How can a small protein grip a helical surface where greasy side chains lie among small polar ones, with charges around the rim? It must cover the nonpolar patches without stranding polar groups away from water. That is the problem posed by this site on the head-tail connector protein of Clostridium perfringens.

Target sequence: MKDLNIEFVKQYLKVDFPDDDLLIDTIIKGTKSYIISYTGLKKDEVDKIEELKFAALLLIEQMYSNRSALVETDKINFALTTILDMHARNNL

Starting minibinder, 94 residues: NSNELEQLVQALEFFQVAFASGLIRNLRALKKPDSKAREELFERAREVNEDFDELIEKAKEKYPEEAEKEFKPLDERYEESRREIREAREELEQ

In silico complex, binder last:
Amino acid sequence: MKDLNIEFVKQYLKVDFPDDDLLIDTIIKGTKSYIISYTGLKKDEVDKIEELKFAALLLIEQMYSNRSALVETDKINFALTTILDMHARNNL
Amino acid sequence: NSNELEQLVQALEFFQVAFASGLIRNLRALKKPDSKAREELFERAREVNEDFDELIEKAKEKYPEEAEKEFKPLDERYEESRREIREAREELEQ
């Protein structure tokens, strides 16, 4: 996820204006924090797992599209948690 | 704009849920306390707190008239989460 910066995310979202930069930055940082906290992995471990980058992009797009993360995204949430669970530290 | 403000509040709320749900769950799932693993979890908590503090201050600067209604409750909820994590740390050190 080290490539997941505001410039890259804005290209992914097809946003070419600066008006939403604070919102997008907030979503990016929140998504990164969520994934790191959920998996229990170190930041450098998360940065090496490409599947977590795609999980992050799914969540970012969902939040930016003005959809509730809890209401219309049951399928996206399932795909997200499936990917996260595959890489989560078990502490065993 | 009020639509951007609403989305920003939702994003900050998600940040809080991500922090509380993920980190506290991992602290409680720690089966064999390892001082290095504990230190890594608390360092991560500190980094997340710093990111939230920066973002909410920028939000208050952008929407200063809404700060009391929209952002103060988020700050208060985040302080509760920090207290919960501090308490969990103390339990593991015993």

All structures and binding effects here are computed, not measured, and may be mistaken. Each mutant is made from, and compared with, the incumbent, the best design so far. Replacements are always in the binder.

Q: What does p.Leu30Gln + p.Lys58Tyr do, changing a loop and helix 2?

A: It is predicted to weaken binding greatly. Leu30 originally grazes target Asn91, while Lys58 rests on target Leu22, near the like charge of target Lys29. The mutant cannot be placed reliably, so its contacts are unknown and neither replacement can be singled out.

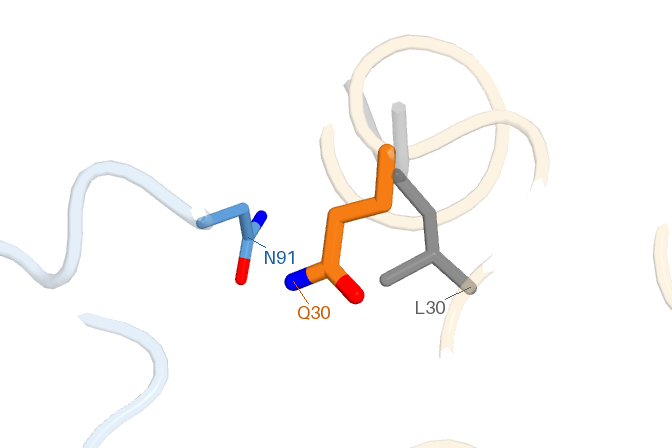
p.Leu30Gln near target Asn91, with the mutant overlaid on the earlier pose; old side chains are gray, new ones orange and target residues blue. Here and below, any dashes link polar atoms that lie close in one sampled model; the description keeps to bonds found in a majority of the models.

Q: What about reversing a charge in helix 1, with p.Glu4Arg?

A: Predicted binding stays about the same. Glu4 sits near the similarly negative target Asp20, and Arg4 turns that repulsion into a salt bridge. Water may screen such a pair, and binder Arg44 also loses its hydrogen bond to the backbone of target Gly40.

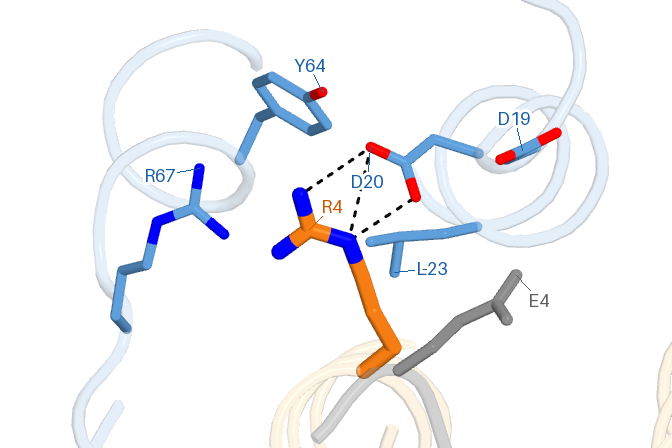
p.Glu4Arg with target Asp19, Asp20 and Leu23.

Q: And a reversal in helix 2, p.Asp53Lys?

A: This leaves predicted binding essentially unchanged. Neither side chain touches the target steadily, which probably explains the indifference, although binder Phe14 and Phe15 shuffle their contacts.

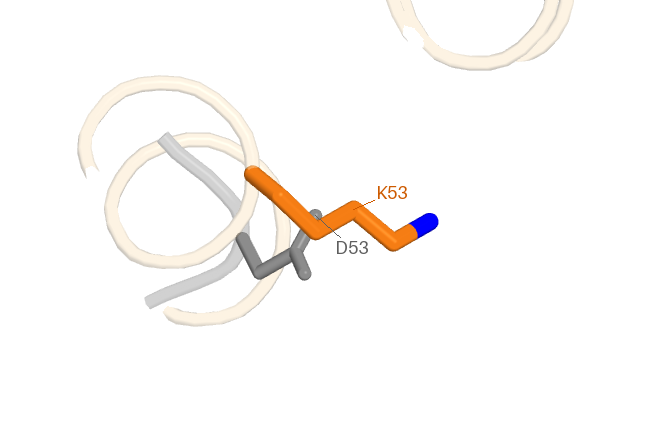
p.Asp53Lys, with no target residue near enough to draw.

Q: How does p.Phe14His, in helix 1, fare?

A: It is predicted to weaken binding. Phe14 lies against target Tyr34, Leu59 and Met63, whereas histidine keeps only Met63. A smaller, more polar ring seems a poorer cover for this hydrophobic patch.

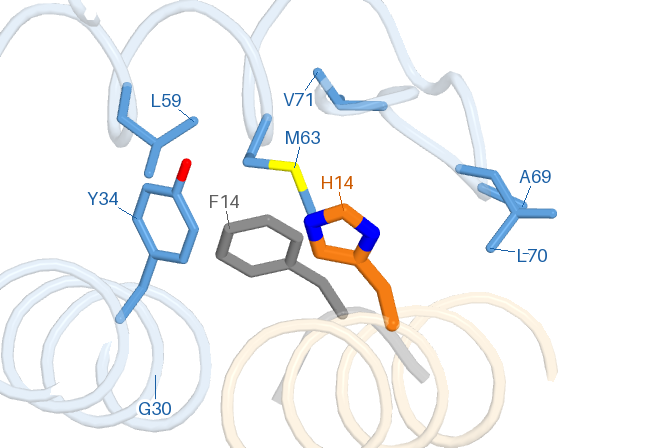
p.Phe14His with target Tyr34, Leu59 and Met63.

Q: How does p.Phe19Ile, farther along that helix, fare?

A: It is predicted to strengthen binding greatly. Phe19 has no lasting contact, but Ile19 settles against target Ser33, Tyr34 and Ser37, and binder Phe15 gains target Ile27 and Thr31. The compact, branched side chain probably fits against the target helix where the ring cannot. This mutant becomes the incumbent.

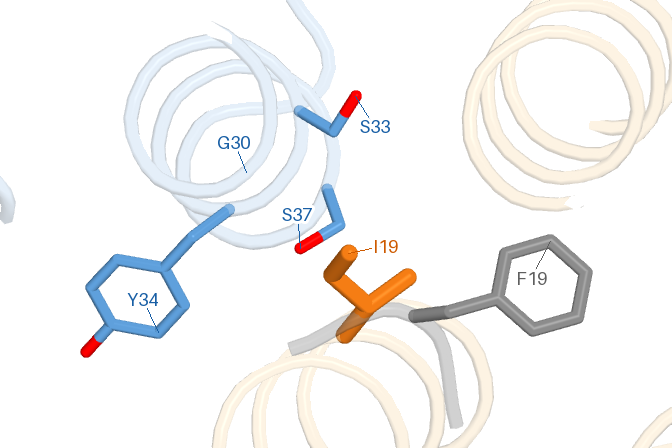
p.Phe19Ile with target Ser33, Tyr34 and Ser37.

Q: What follows from p.Ala18Pro + p.Asp51Ser, in helices 1 and 2?

A: The pair is predicted to weaken binding sharply. In the incumbent, Ala18 touches target Tyr34 and Asp51 forms a salt bridge with target Lys43; the mutant yields no trustworthy complex. Proline disrupts helical hydrogen bonding and serine has no charge, so either could be responsible.

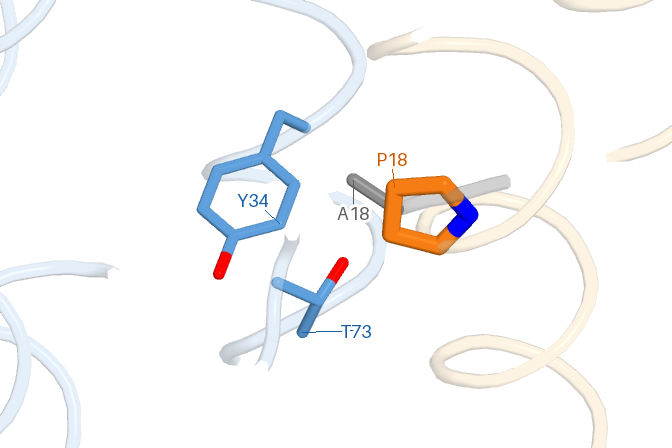
p.Ala18Pro with target Tyr34 and Thr73.

Q: What if these helices each receive an aromatic ring, through p.Glu4Trp + p.Lys58Tyr?

A: Binding is predicted to weaken greatly. Glu4 only skims target Asp19, Leu22 and Leu23, and Lys58 lies near the positive target Lys29. Removing that repulsion might seem helpful, but the mutant has no dependable bound arrangement from which to read a cause.

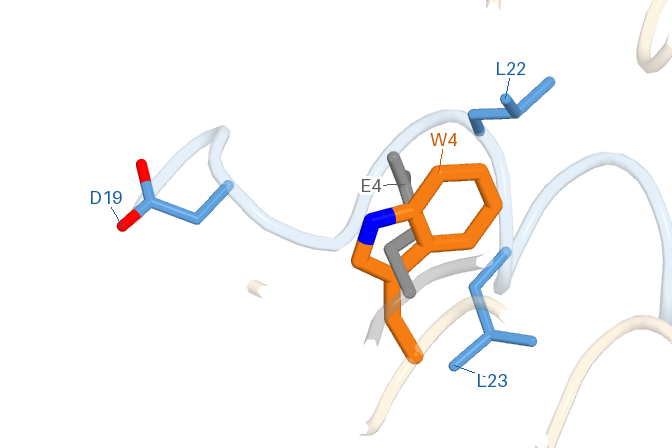
p.Glu4Trp with target Asp19, Leu22 and Leu23.

Q: What is the effect of p.Asn26Lys + p.Lys62Tyr?

A: It is predicted to weaken binding severely. Asn26, in helix 1, hydrogen-bonds to the backbone of target Ser37 and Tyr38, while lysine keeps only the Tyr38 bond. In helix 2, Tyr62 leans on target Leu22 as Lys62 does. The short amide may suit that backbone better, though the replacements are not tested separately.

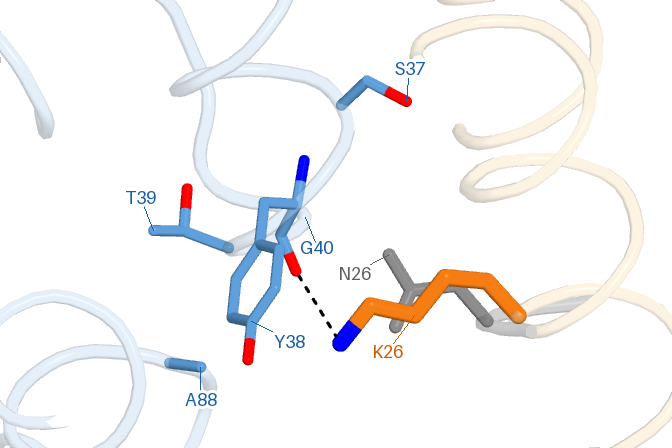
p.Asn26Lys with target Ser37 and Tyr38.

Q: Does trimming a helix 1 side chain with p.Gln7Ala matter?

A: Predicted binding hardly moves. Gln7 contacts target Leu23 and Arg67, and alanine retains Leu23. The longer polar reach apparently adds little, and the incumbent stays.

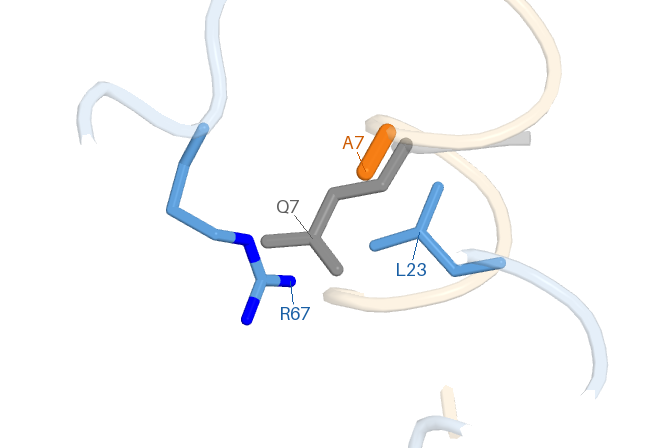
p.Gln7Ala with target Leu23 and Arg67.

Q: What about exchanging isomers in helix 2, with p.Leu41Ile?

A: This is predicted to weaken binding greatly. Leu41 merely brushes target Leu92, and isoleucine has no steady partner, so local contacts explain little. Branching nearer the backbone may shift the binder's helices, consistent with binder Phe14 losing target Leu59 and Glu72.

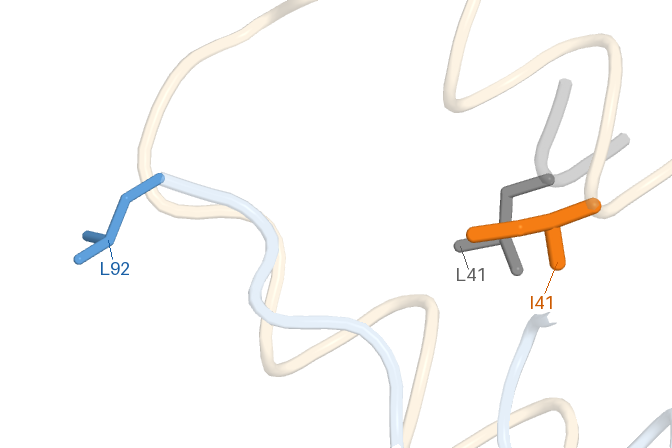
p.Leu41Ile with target Leu92.

Q: How does helix 2 take p.Val48Ala + p.Leu55Ser?

A: Binding is predicted to remain much the same. Val48 rests on target Ile36, whereas alanine just grazes target Ser33. Position 55 trades contact with target Lys29 for packing and a hydrogen bond with target Thr26. That bond may offset the lost nonpolar surface. Neither replacement is kept.

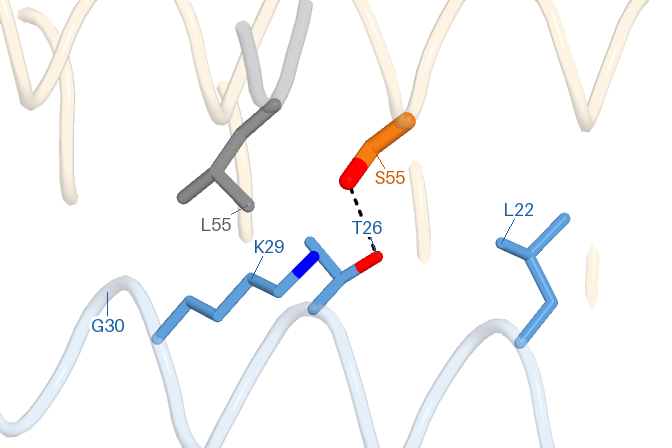
p.Leu55Ser with target Thr26 and Lys29.

Q: What does p.Asp51Arg do in the same helix?

A: It is predicted to weaken binding sharply. The salt bridge from Asp51 to target Lys43 disappears, and arginine only skims target Lys29 and Ser33. A positive side chain probably suits this lysine-flanked spot poorly.

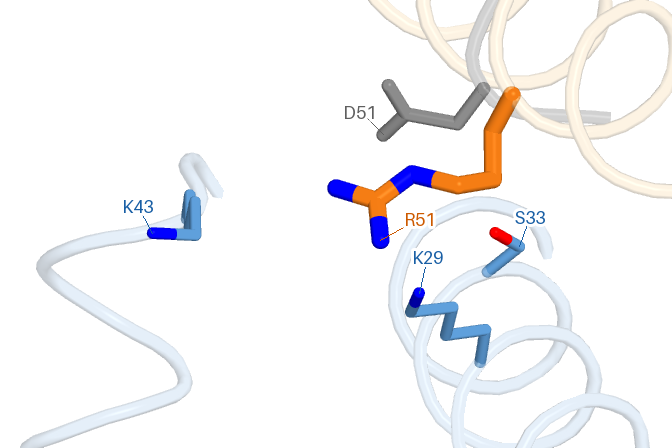
p.Asp51Arg with target Lys29, Ser33 and Lys43.

Q: What comes of p.Asn26Asp + p.Ala37Val?

A: Predicted binding weakens greatly. Asp26 loses asparagine's hydrogen bonds to the backbone of target Ser37 and Tyr38, plausibly because a carboxylate cannot donate them. In helix 2, Val37 loses alanine's contact with target Leu92, so the blame may be shared.

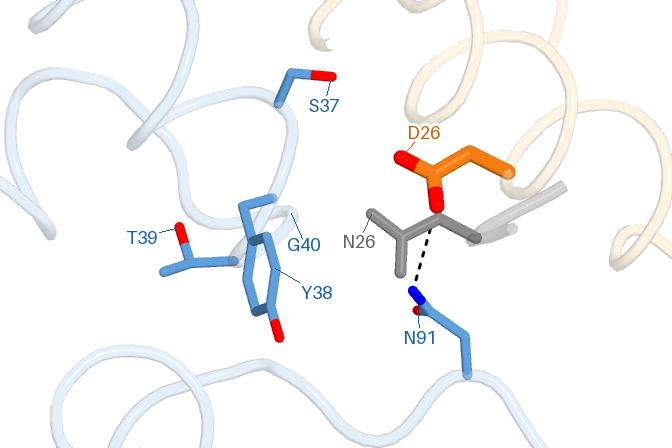
p.Asn26Asp with target Ser37 and Tyr38.

Q: And shortening side chains with p.Leu30Ala + p.Val48Ala?

A: The mutant is predicted to weaken binding severely. Loop position 30 lets go of target Leu92, and position 48 again loses target Ile36. Since Ala48 is tolerated alongside Ser55, suspicion falls on the loop replacement, but Ser55 may be compensating in that mutant.

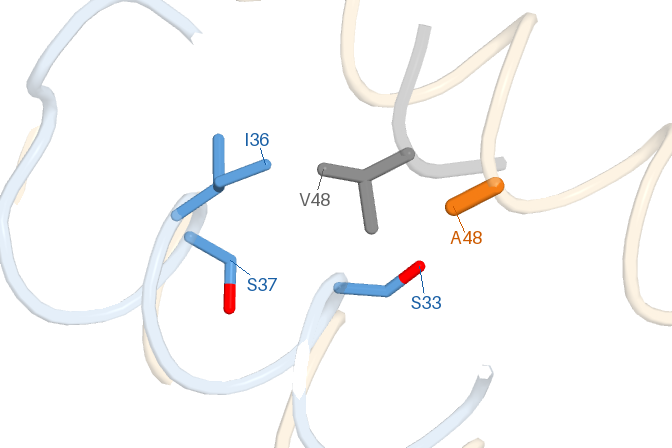
p.Val48Ala with target Ser33, Ile36 and Ser37.

Q: What does p.Glu4Trp do on its own?

A: Alone, it is predicted to weaken binding greatly. Tryptophan lies against target Leu22 and Leu23, which glutamate only grazes, while binder Val17 loses target Thr73. These contacts do not explain so large a drop, and size alone is doubtful, since arginine is tolerated here in the starting design.

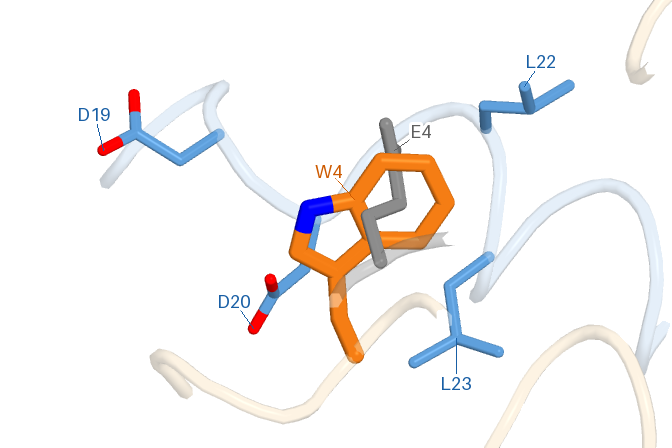
p.Glu4Trp with target Asp19, Asp20, Leu22 and Leu23.

Q: How does helix 1 respond to p.Ile19Val + p.Leu23Phe?

A: The pair is predicted to weaken binding. Val19 still meets target Ser33, Tyr34 and Ser37, and Phe23, like leucine, meets target Ser37. However, binder Phe14 loses target Leu59 and binder Phe15 loses target Ile27, each finding another partner. Redistributing bulk may seat the helix less well.

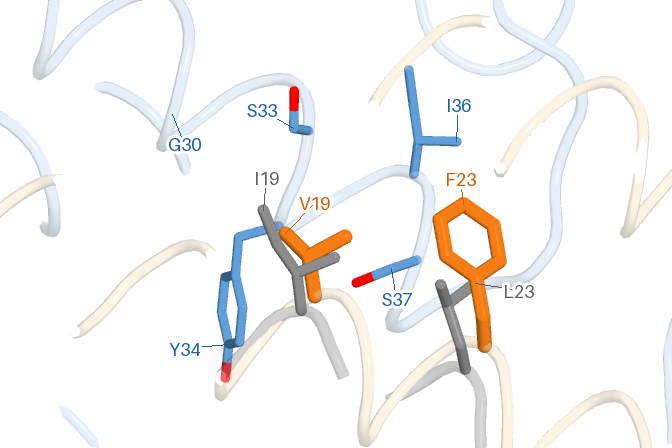
p.Ile19Val + p.Leu23Phe with target Ser33, Tyr34 and Ser37.

Q: What happens with p.Ala18Arg + p.Arg44Gln, in helices 1 and 2?

A: The pair is predicted to strengthen binding. Arg18 keeps alanine's contact with target Tyr34, perhaps offering the ring more surface. Arg44 lies against target Gly40 and Lys42, whereas Gln44 contacts target Ile36 and Gly40 and hydrogen-bonds to the backbone of target Gly40 and Leu41. A neutral amide may sit more comfortably near that lysine, but the credit cannot be divided. Both replacements are carried forward.

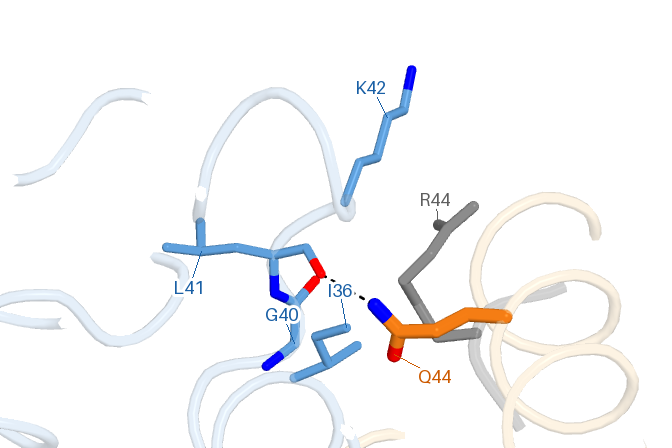
p.Arg44Gln with target Ile36, Gly40, Leu41 and Lys42.

The best design overall carries p.Ala18Arg + p.Phe19Ile + p.Arg44Gln. It is predicted to bind far more strongly than the start, and its interface is modelled with confidence.

Final sequence: NSNELEQLVQALEFFQVRIASGLIRNLRALKKPDSKAREELFEQAREVNEDFDELIEKAKEKYPEEAEKEFKPLDERYEESRREIREAREELEQ

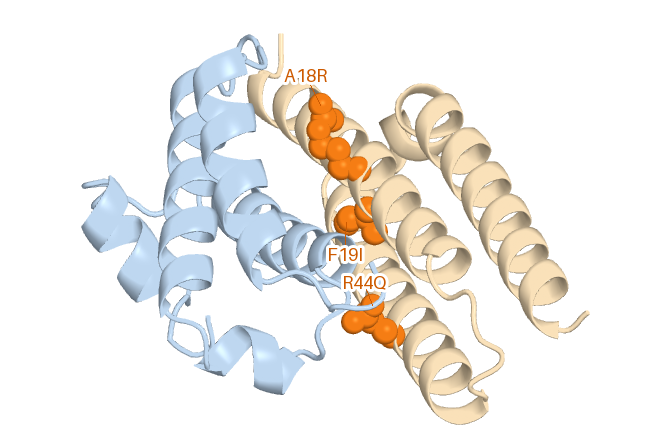
The final complex, with the target pale blue, the binder pale orange and side chains that differ from the start as orange spheres.

For this target, the predictions favor a closely fitting nonpolar face on binder helix 1. Binder Leu8 and Leu12 cover the area around target Thr26, Phe14 covers target Leu59 and Met63, and Phe15 lies over target Gly30 and its neighbors. The clearest gain comes from a compact isoleucine at binder position 19, against target Ser33 and Tyr34.

Around that face, they favor amides that can bond to the target's backbone: binder Asn26, and Gln44 introduced together with Arg18. They also favor an acid at binder position 51, leucine at 41 and, less certainly, leucine at 30. Binder positions 7 and 53 tolerate the replacements tried. The predictions argue against histidine at 14, tryptophan at 4, isoleucine at 41 and arginine at 51, and, from paired replacements only, against proline at 18 or a charge at 26.